# Side-chain swaps in a minibinder against a PhzF family protein

The surface covered by this binder combines an exposed strand at the target's C-terminus with neighbouring loops and the start of a helix. It offers backbone groups for strand pairing, several hydrophobic side chains and an acidic spot. The target is a PhzF family phenazine biosynthesis protein from Micrococcales, and the sequence may represent one domain of it.

Target sequence: MLQRLMELLGIVAADLLPHYPPRLSFVGNIHPVIVFAERSAFDGFTFDPDAMRALMDEQGWAGTVTTLYTLSPVEFEARNLFPVGTMSEDPATGSAAASVGGYLRALRLVEAPVRITIYQGRHFGRPSILAVDIPRTGGIVVSGTASIIQ

The starting minibinder, 72 residues long: RERIAFNPEDEFEFRIEYDDDGSFELYAVRGDRLRLVARYEDGKLRLPDPFPVAVRLRDGNQLDFEFERVPV

Predicted structure:
Amino acid sequence: MLQRLMELLGIVAADLLPHYPPRLSFVGNIHPVIVFAERSAFDGFTFDPDAMRALMDEQGWAGTVTTLYTLSPVEFEARNLFPVGTMSEDPATGSAAASVGGYLRALRLVEAPVRITIYQGRHFGRPSILAVDIPRTGGIVVSGTASIIQ
Amino acid sequence: RERIAFNPEDEFEFRIEYDDDGSFELYAVRGDRLRLVARYEDGKLRLPDPFPVAVRLRDGNQLDFEFERVPV
């Protein structure tokens, strides 16, 4: 399962950050969460969208595949893979941001209650900032700015 | 009934409150006021009040929303 995902991304275990282990995070939908050790690997990975879509469908991963790079204990860069039509990566994903919050809380990688910041969309040319409020227990809150489609 | 425009600008602030089961409430934010725009529960998106920006799930996907200006 994880091995197939890593093969699709063209990465090996050494590309991952050991204190942030890969996990499936569940906030309504399943989001695999992968945390890269090095920015160059995080910025540079590519994948076959059709193969990724097939894997996600087979595994029941109805969310995104969430990849992260840590900037600090409460600041992350994210690339959320969502191969649909001509898209391969989503510029801003609220539910993925919530699933990152759940992931961090469950593994006690942050001390809740806490607010984290997720930067997403730079690689797609549409940078966004998502704020995630992580309470000690219960529901997670995501905030940001939405653009109106004309 | 009267239709009240929320904001004619190209952007608005949002807040999404997720519950443990993946249901959520989507709010539009204006200053210190919150307006419930959509509720997602049991696989269904509900729009409880008229809102000047249409909200829908993109291709039935709760991960992604489209916000369109309501036609005058």

All structures and binding effects described here were computed, and none was measured.

In the starting model, the binder's first strand paired with the target between Ile140 and Ile148. A binder loop lay near target Phe82 and Asp90, and the sixth strand met target Ile149. Each variant was built on the current lead, initially the starting design, and compared with it.

## Variant 1: p.Arg58Glu

Binder Arg58, in a loop, formed a salt bridge with target Asp90. With glutamate there, predicted binding was reduced, and the swap was dropped. The variant could not be placed reliably on the target. Reversing the charge probably turned an attraction into a repulsion.

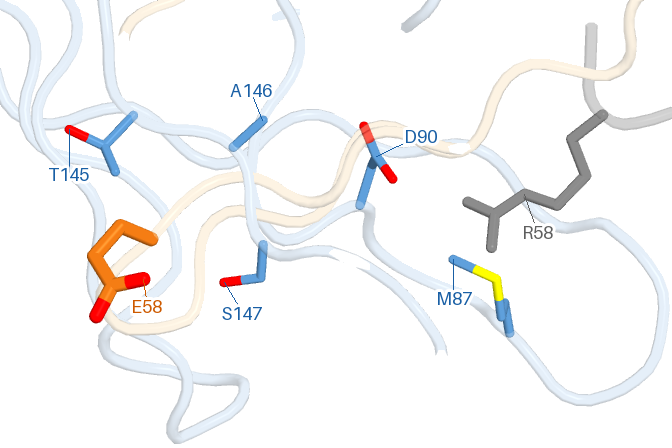
The p.Arg58Glu swap laid onto the earlier pose, with the old side chain gray, the new one orange, and target residues including Met87 and Asp90 blue. Each close-up shows one of several predicted models, with close polar atoms joined by dashes; the text goes by what most predictions agree on, which may be fewer bonds.

## Variant 2: p.Asp10Trp/p.Phe12Lys

Binder loop residue Asp10 made a backbone hydrogen bond with target Ile148. Phe12, on the binder's first strand, paired with target Ala146 and rested against Ala146 and Ile148. Predicted binding was far weaker, so the lead stayed. No dependable pose emerged. A charged lysine on a hydrophobic patch is a plausible cause, although the tryptophan may have contributed.

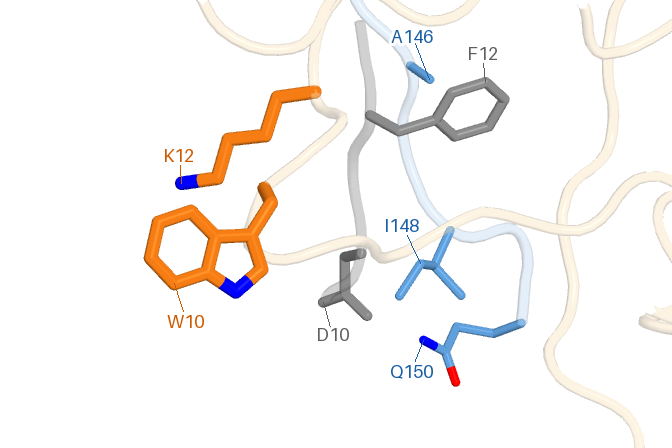
The p.Asp10Trp/p.Phe12Lys swaps beside target Ala146, Ile148 and Gln150.

## Variant 3: p.Phe12Leu

Here the binder ring covering target Ala146 and Ile148 became a smaller aliphatic group. The swap was predicted to be harmful and was set aside. The binding geometry was uncertain, but leucine may have covered less of the patch.

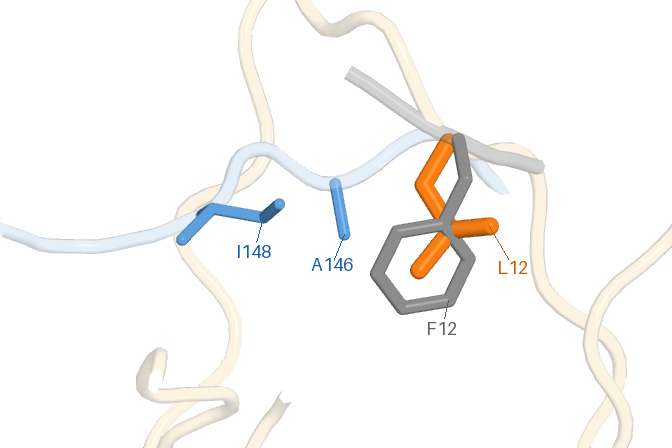
The p.Phe12Leu swap near target Ala146 and Ile148.

## Variant 4: p.Phe12Asn

The same phenylalanine, over target Ala146 and Ile148, gave way to a small polar amide. This variant was far inferior by the score and was discarded. It had no convincing placement. The larger penalty than with leucine suggests that hydrophobic character mattered here.

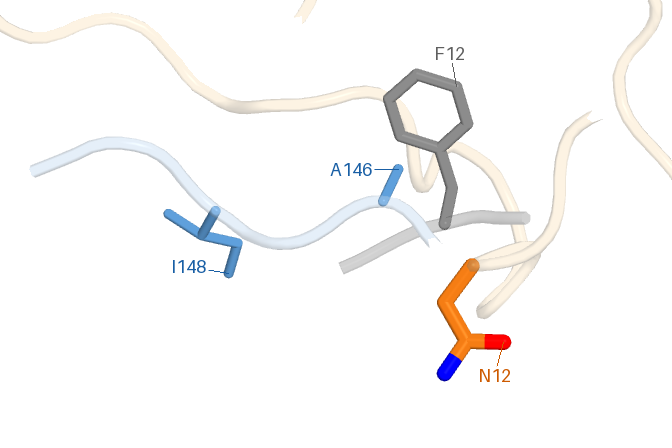
The p.Phe12Asn swap with target Ala146 and Ile148.

## Variant 5: p.Tyr18Leu/p.Leu63His

Binder Tyr18, on the first strand, nestled among target Val27, Gly94, Ser95, Ala98, Ile140 and Val142, hydrogen-bonding to the backbones of Ser95 and Ile140. Binder loop residue Leu63 only grazed target Asn29 and Ser95. Predicted binding was greatly reduced, and neither swap was kept. The pose was unresolved. Leucine lacks tyrosine's reach and hydroxyl, a likely cost that cannot be separated from the histidine's effect.

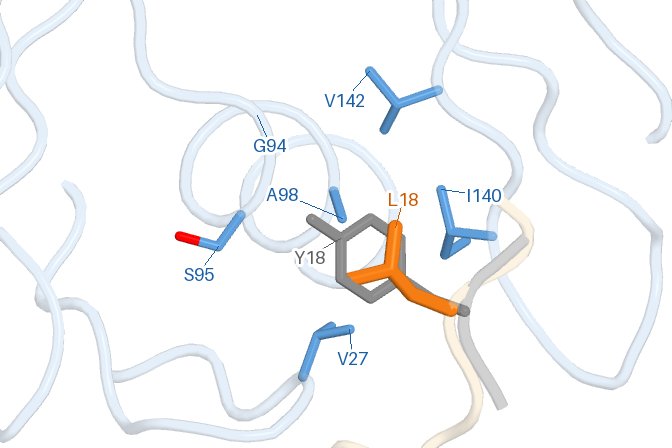
The p.Tyr18Leu swap among target Val27, Ser95, Ala98 and Val142.

## Variant 6: p.Gly22Tyr/p.Glu68Val

Gly22, on the binder's second strand, lightly brushed target Val27 and Gly28, while Glu68, on its sixth, leaned on target Ile149. The pair gave weaker predicted binding and was not retained. Without a trustworthy model of the complex, the contacts cannot show which swap was responsible.

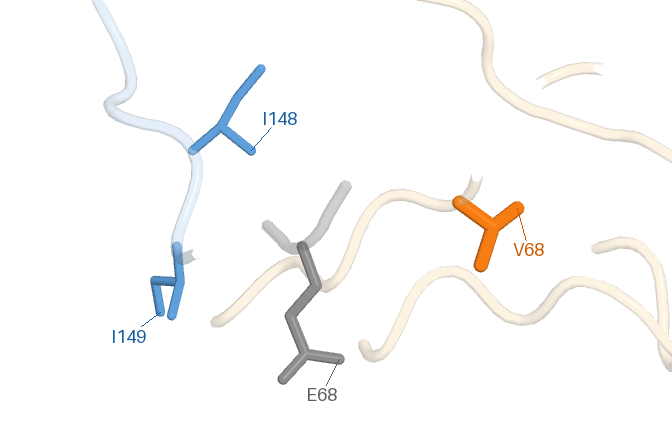
The p.Glu68Val swap laid onto the earlier pose, beside target Ile148 and Ile149.

## Variant 7: p.Ile16Leu

Binder Ile16, in the first strand, shared a backbone hydrogen bond with target Val142. The leucine version was inferior by the score, leaving the lead in place. Its position on the target was unclear. Beta-branched residues such as isoleucine favor extended strands, so leucine may have supported the pairing less well.

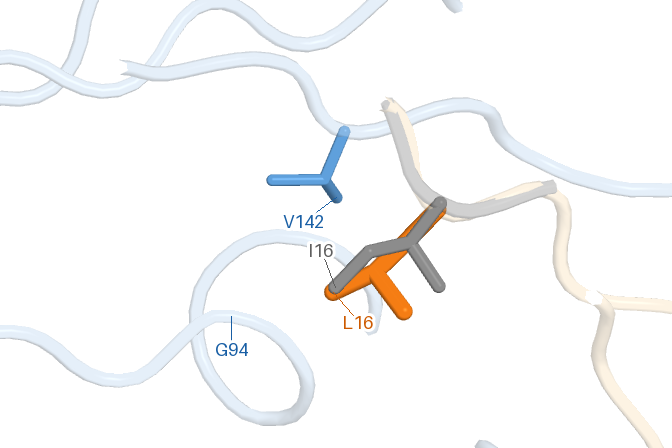
The p.Ile16Leu swap near target Gly94 and Val142.

## Variant 8: p.Asp64Phe

Binder Asp64, in a loop, held its negative charge close to that of target Asp90. Predicted binding was improved by the swap, and this variant became the current lead. The new ring lay against target Phe82 and Asp90, while binder Asp20 lost contact with target Gly138. The gain probably came from relieving repulsion, adding aromatic packing, or both.

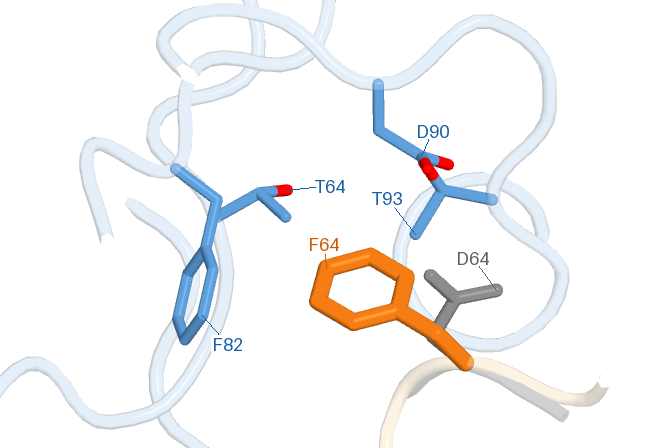
The p.Asp64Phe swap among target Thr64, Phe82, Asp90 and Thr93.

## Variant 9: p.Glu11Thr/p.Phe14Tyr

On the binder's first strand, Glu11 touched target Thr145, and Phe14 lay along target Val142 through Ala146, pairing with Gly144. Together the swaps were predicted to be helpful, and both were carried forward.

Thr11 reached target Ala146 as well as Thr145, Tyr14 kept the old ring's contacts, and binder Phe64 gained contact with target Thr93. Threonine's preference for strands may have helped, but neither swap was tested alone.

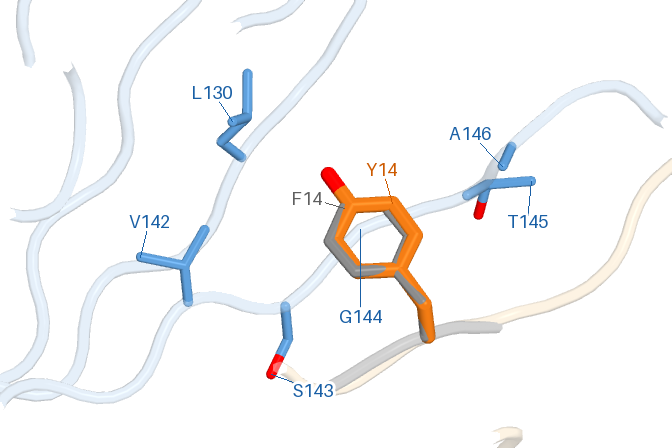
The p.Phe14Tyr swap beside target Leu130 and Val142 through Ala146.

## Variant 10: p.Glu2Asn/p.Tyr18Phe/p.Arg58Ala

Binder loop residue Glu2 had no lasting target contact. Binder Tyr18 hydrogen-bonded to the backbone of target Ser95, and binder Arg58 touched target Met87 and formed its salt bridge with Asp90. Predicted binding was much weaker, and the set was dropped.

Asn2 remained uninvolved. Phe18 preserved the packing and strand pairing but lacked the bond to Ser95, and Ala58 scarcely reached Asp90. Binder Asp10 also lost a hydrogen bond to target Gln150. These missing polar interactions probably account for the result, in unknown shares.

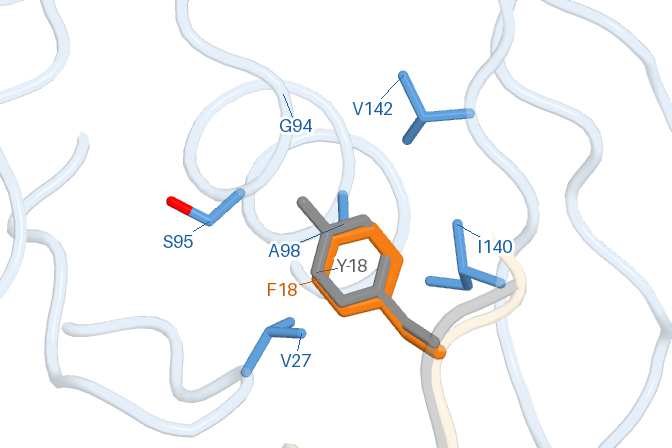
The p.Tyr18Phe swap among target Val27, Ser95, Ile140 and Val142.

## Variant 11: p.Tyr14Asn/p.Tyr18Asn/p.Arg58Trp

Binder Tyr14 covered the target strand around Gly144, Tyr18 sat by target Val27 and Ser95, and Arg58 engaged target Met87 and Asp90. Replacing all three was predicted to be very harmful, and the lead stood. No reliable complex was obtained. Removing two aromatic surfaces and a salt bridge presumably left too little to hold the binder in place.

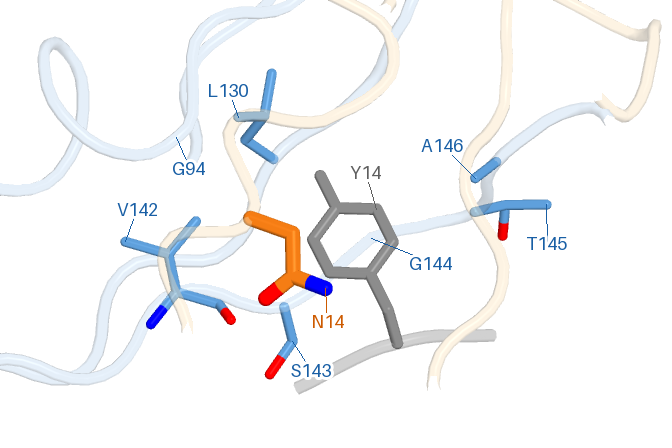
The p.Tyr14Asn swap laid onto the earlier pose, along target Val142 through Ala146.

## Variant 12: p.Gly22Val

Binder Gly22 made only glancing contact with target Val27 and Gly28. Valine left predicted binding sharply reduced, so glycine stayed. The variant found no well-defined pose. Given the earlier tyrosine-containing variant, this position may need glycine's backbone freedom or have little room for a side chain, especially one branching near the backbone.

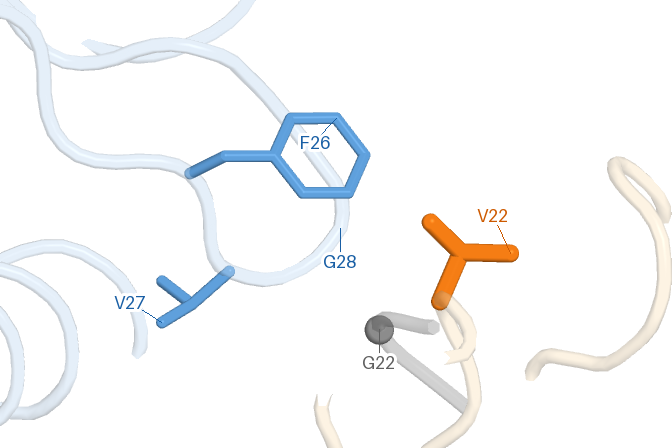
The p.Gly22Val swap next to target Phe26, Val27 and Gly28.

## Variant 13: p.Glu2Phe/p.Ile4Tyr/p.Asp10Arg

Of these binder loop residues, Glu2 and Ile4 had no persistent target contact, whereas Asp10 hydrogen-bonded to target Gln150 and paired with Ile148. The variant was far inferior by the score and went no further.

Phe2 found no partner, Tyr4 skimmed target Ile149, and Arg10 lost both bonds, merely brushing target Ser147 and Ile148. Binder Leu63 traded target Phe82 for Ser95. Disruption at position 10 is the likeliest explanation, though it was not isolated.

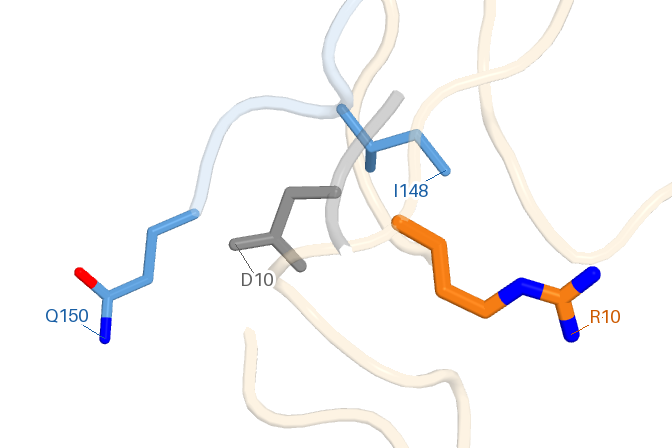
The p.Asp10Arg swap near target Ile148 and Gln150.

## Variant 14: p.Thr11Val

Binder Thr11 rested on target Thr145 and Ala146, and valine replaced its hydroxyl with a methyl group. Predicted binding was weaker, and threonine was retained. Val11 touched target Ser147 instead, and binder Tyr14 lost contact with target Val142. Both residues favor strands, so the hydroxyl may have helped position this segment.

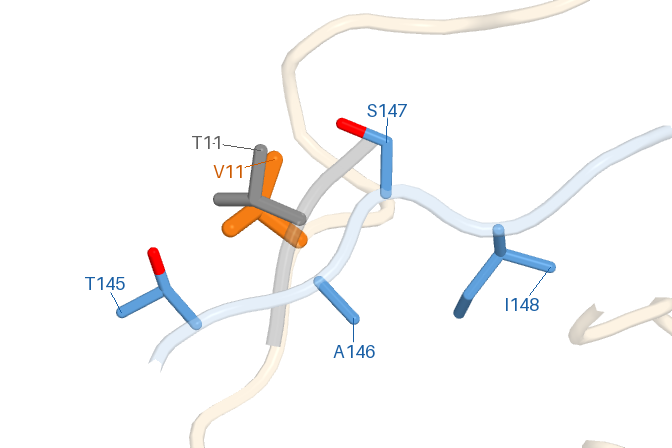
The p.Thr11Val swap along target Thr145 through Ile148.

## Variant 15: p.Tyr14Phe/p.Phe64Asp

Binder Tyr14 lay along target Val142 through Ala146, and binder Phe64 contacted target Thr64, Phe82, Asp90 and Thr93. Restoring both starting residues was predicted to be strongly harmful, and the lead was kept.

Phe14 made the same contacts as tyrosine, and binder Thr11 added target Ser147. Asp64, however, lost the ring's packing and again faced the like charge of target Asp90. Together with variant 8, this points to position 64 as the probable main cause.

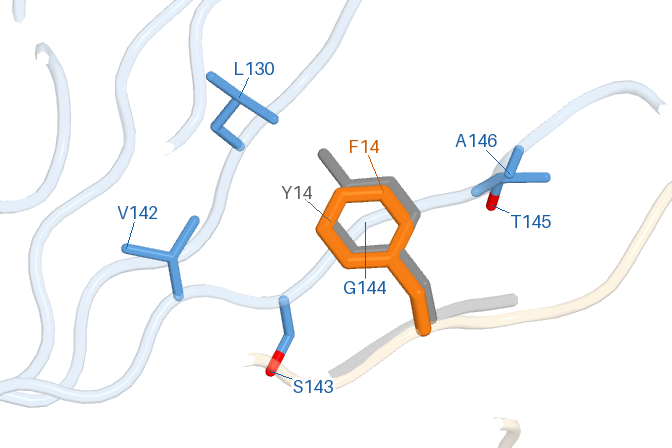
The p.Tyr14Phe swap with target Leu130 and Val142 through Ala146.

## Variant 16: p.Phe12Leu/p.Val37Ile/p.Leu63Ser

Binder Phe12 covered target Ala146 and Ile148, and binder Leu63 now lay against target Gly63 and Phe82. Val37, on the binder's third strand, had no regular target contact. Predicted binding was stronger, and all three swaps entered the lead.

Leu12 kept its backbone bond to target Ala146 but packed only against Ile148, binder Thr11 lost contact with Ala146, and Ile37 stayed out of the interface. Ser63 hydrogen-bonded to target Asn29 and Ser95. Nearby, binder Asn61 gained bonds to target Asn29 and the Ala62 backbone, and binder Gln62 bonded to the backbone of target Gly28.

Because p.Phe12Leu alone had been unfavorable in the starting design, this polar network may have outweighed a cost at position 12. The individual contributions remain unknown.

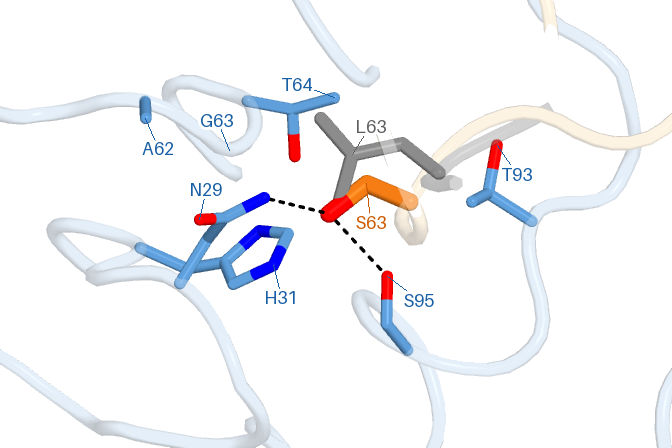
The p.Leu63Ser swap among target Asn29, His31, Gly63 and Ser95.

## Variant 17: p.Glu17Val

Binder Glu17, on the first strand, lay against target Val141. The valine variant was superior by the score and became the current lead. Val17 kept that contact, binder Arg15 gained a hydrogen bond to target Ser143, and binder Arg58 regained its salt bridge with target Asp90. Binder Tyr14 lost its packing against target Ser143, and binder Ser63 lost a hydrogen bond to target Ser95. A hydrophobic, strand-favoring residue probably made a better neighbour for Val141.

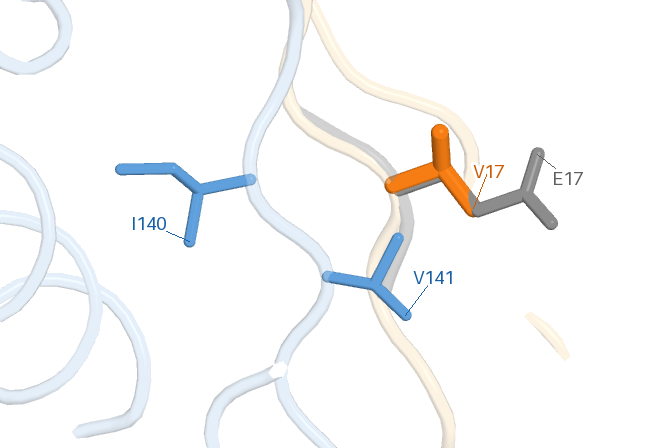
The p.Glu17Val swap beside target Ile140 and Val141.

## Variant 18: p.Asp42Asn

Binder Asp42 occupied a loop with no sustained target contact. Predicted binding was essentially unchanged, and the swap was not adopted. Asn42 was likewise away from the interface, which probably explains why removing the charge mattered little.

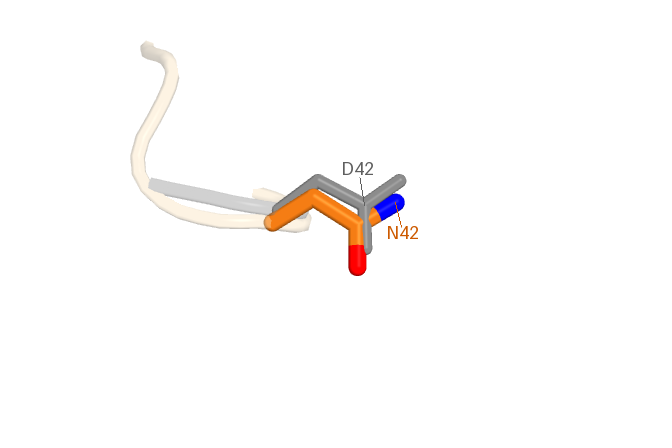
The p.Asp42Asn swap, with no target residue close enough to be drawn.

## Variant 19: p.Arg69Phe

Binder Arg69, on the sixth strand, leaned on target Ile148 and made a backbone hydrogen bond with Ile149. Phenylalanine gave far weaker predicted binding and was rejected. It touched target Ile148 and Gln150, but the backbone bond disappeared. Accommodating the ring may have pulled the strands out of alignment.

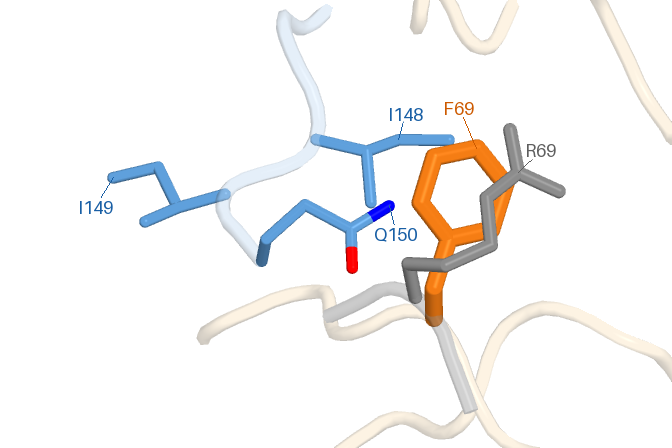
The p.Arg69Phe swap near target Ile148, Ile149 and Gln150.

## The resulting design

Variant 17 was the best overall, with predicted binding far stronger than at the start and a confidently modelled interface. It carried p.Glu11Thr/p.Phe12Leu/p.Phe14Tyr/p.Glu17Val/p.Val37Ile/p.Leu63Ser/p.Asp64Phe.

Final sequence: RERIAFNPEDTLEYRIVYDDDGSFELYAVRGDRLRLIARYEDGKLRLPDPFPVAVRLRDGNQSFFEFERVPV

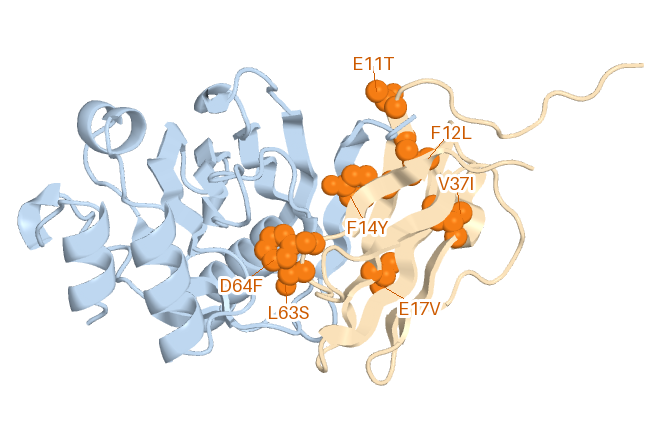
The whole final complex, with the target pale blue, the binder pale orange, and side chains that differ from the start as orange spheres.

## What this target wants from a binder

The predictions favored backbone pairing between binder positions 10 to 18 and target Ile140 to Ile148, with binder Phe67 and Arg69 securing target Ile149. Along that first binder segment, they preferred threonine at 11, a hydrophobic residue at 12, isoleucine at 16 and valine at 17. Combined swaps also supported, less directly, aspartate at 10, an aromatic ring at 14 and tyrosine at 18, whose hydroxyl could reach the backbone of target Ser95.

In the binder loop, the models favored arginine at 58 opposite target Asp90 and phenylalanine at 64 against target Phe82. A small hydrogen-bonding residue at 63, near target Asn29, belonged to a favorable combination.

The predictions argued against acidic side chains near target Asp90, polar residues at binder position 12, and replacing binder Gly22. They also disfavored exchanging binder Arg69 for an aromatic ring, which added a contact but lost a backbone hydrogen bond.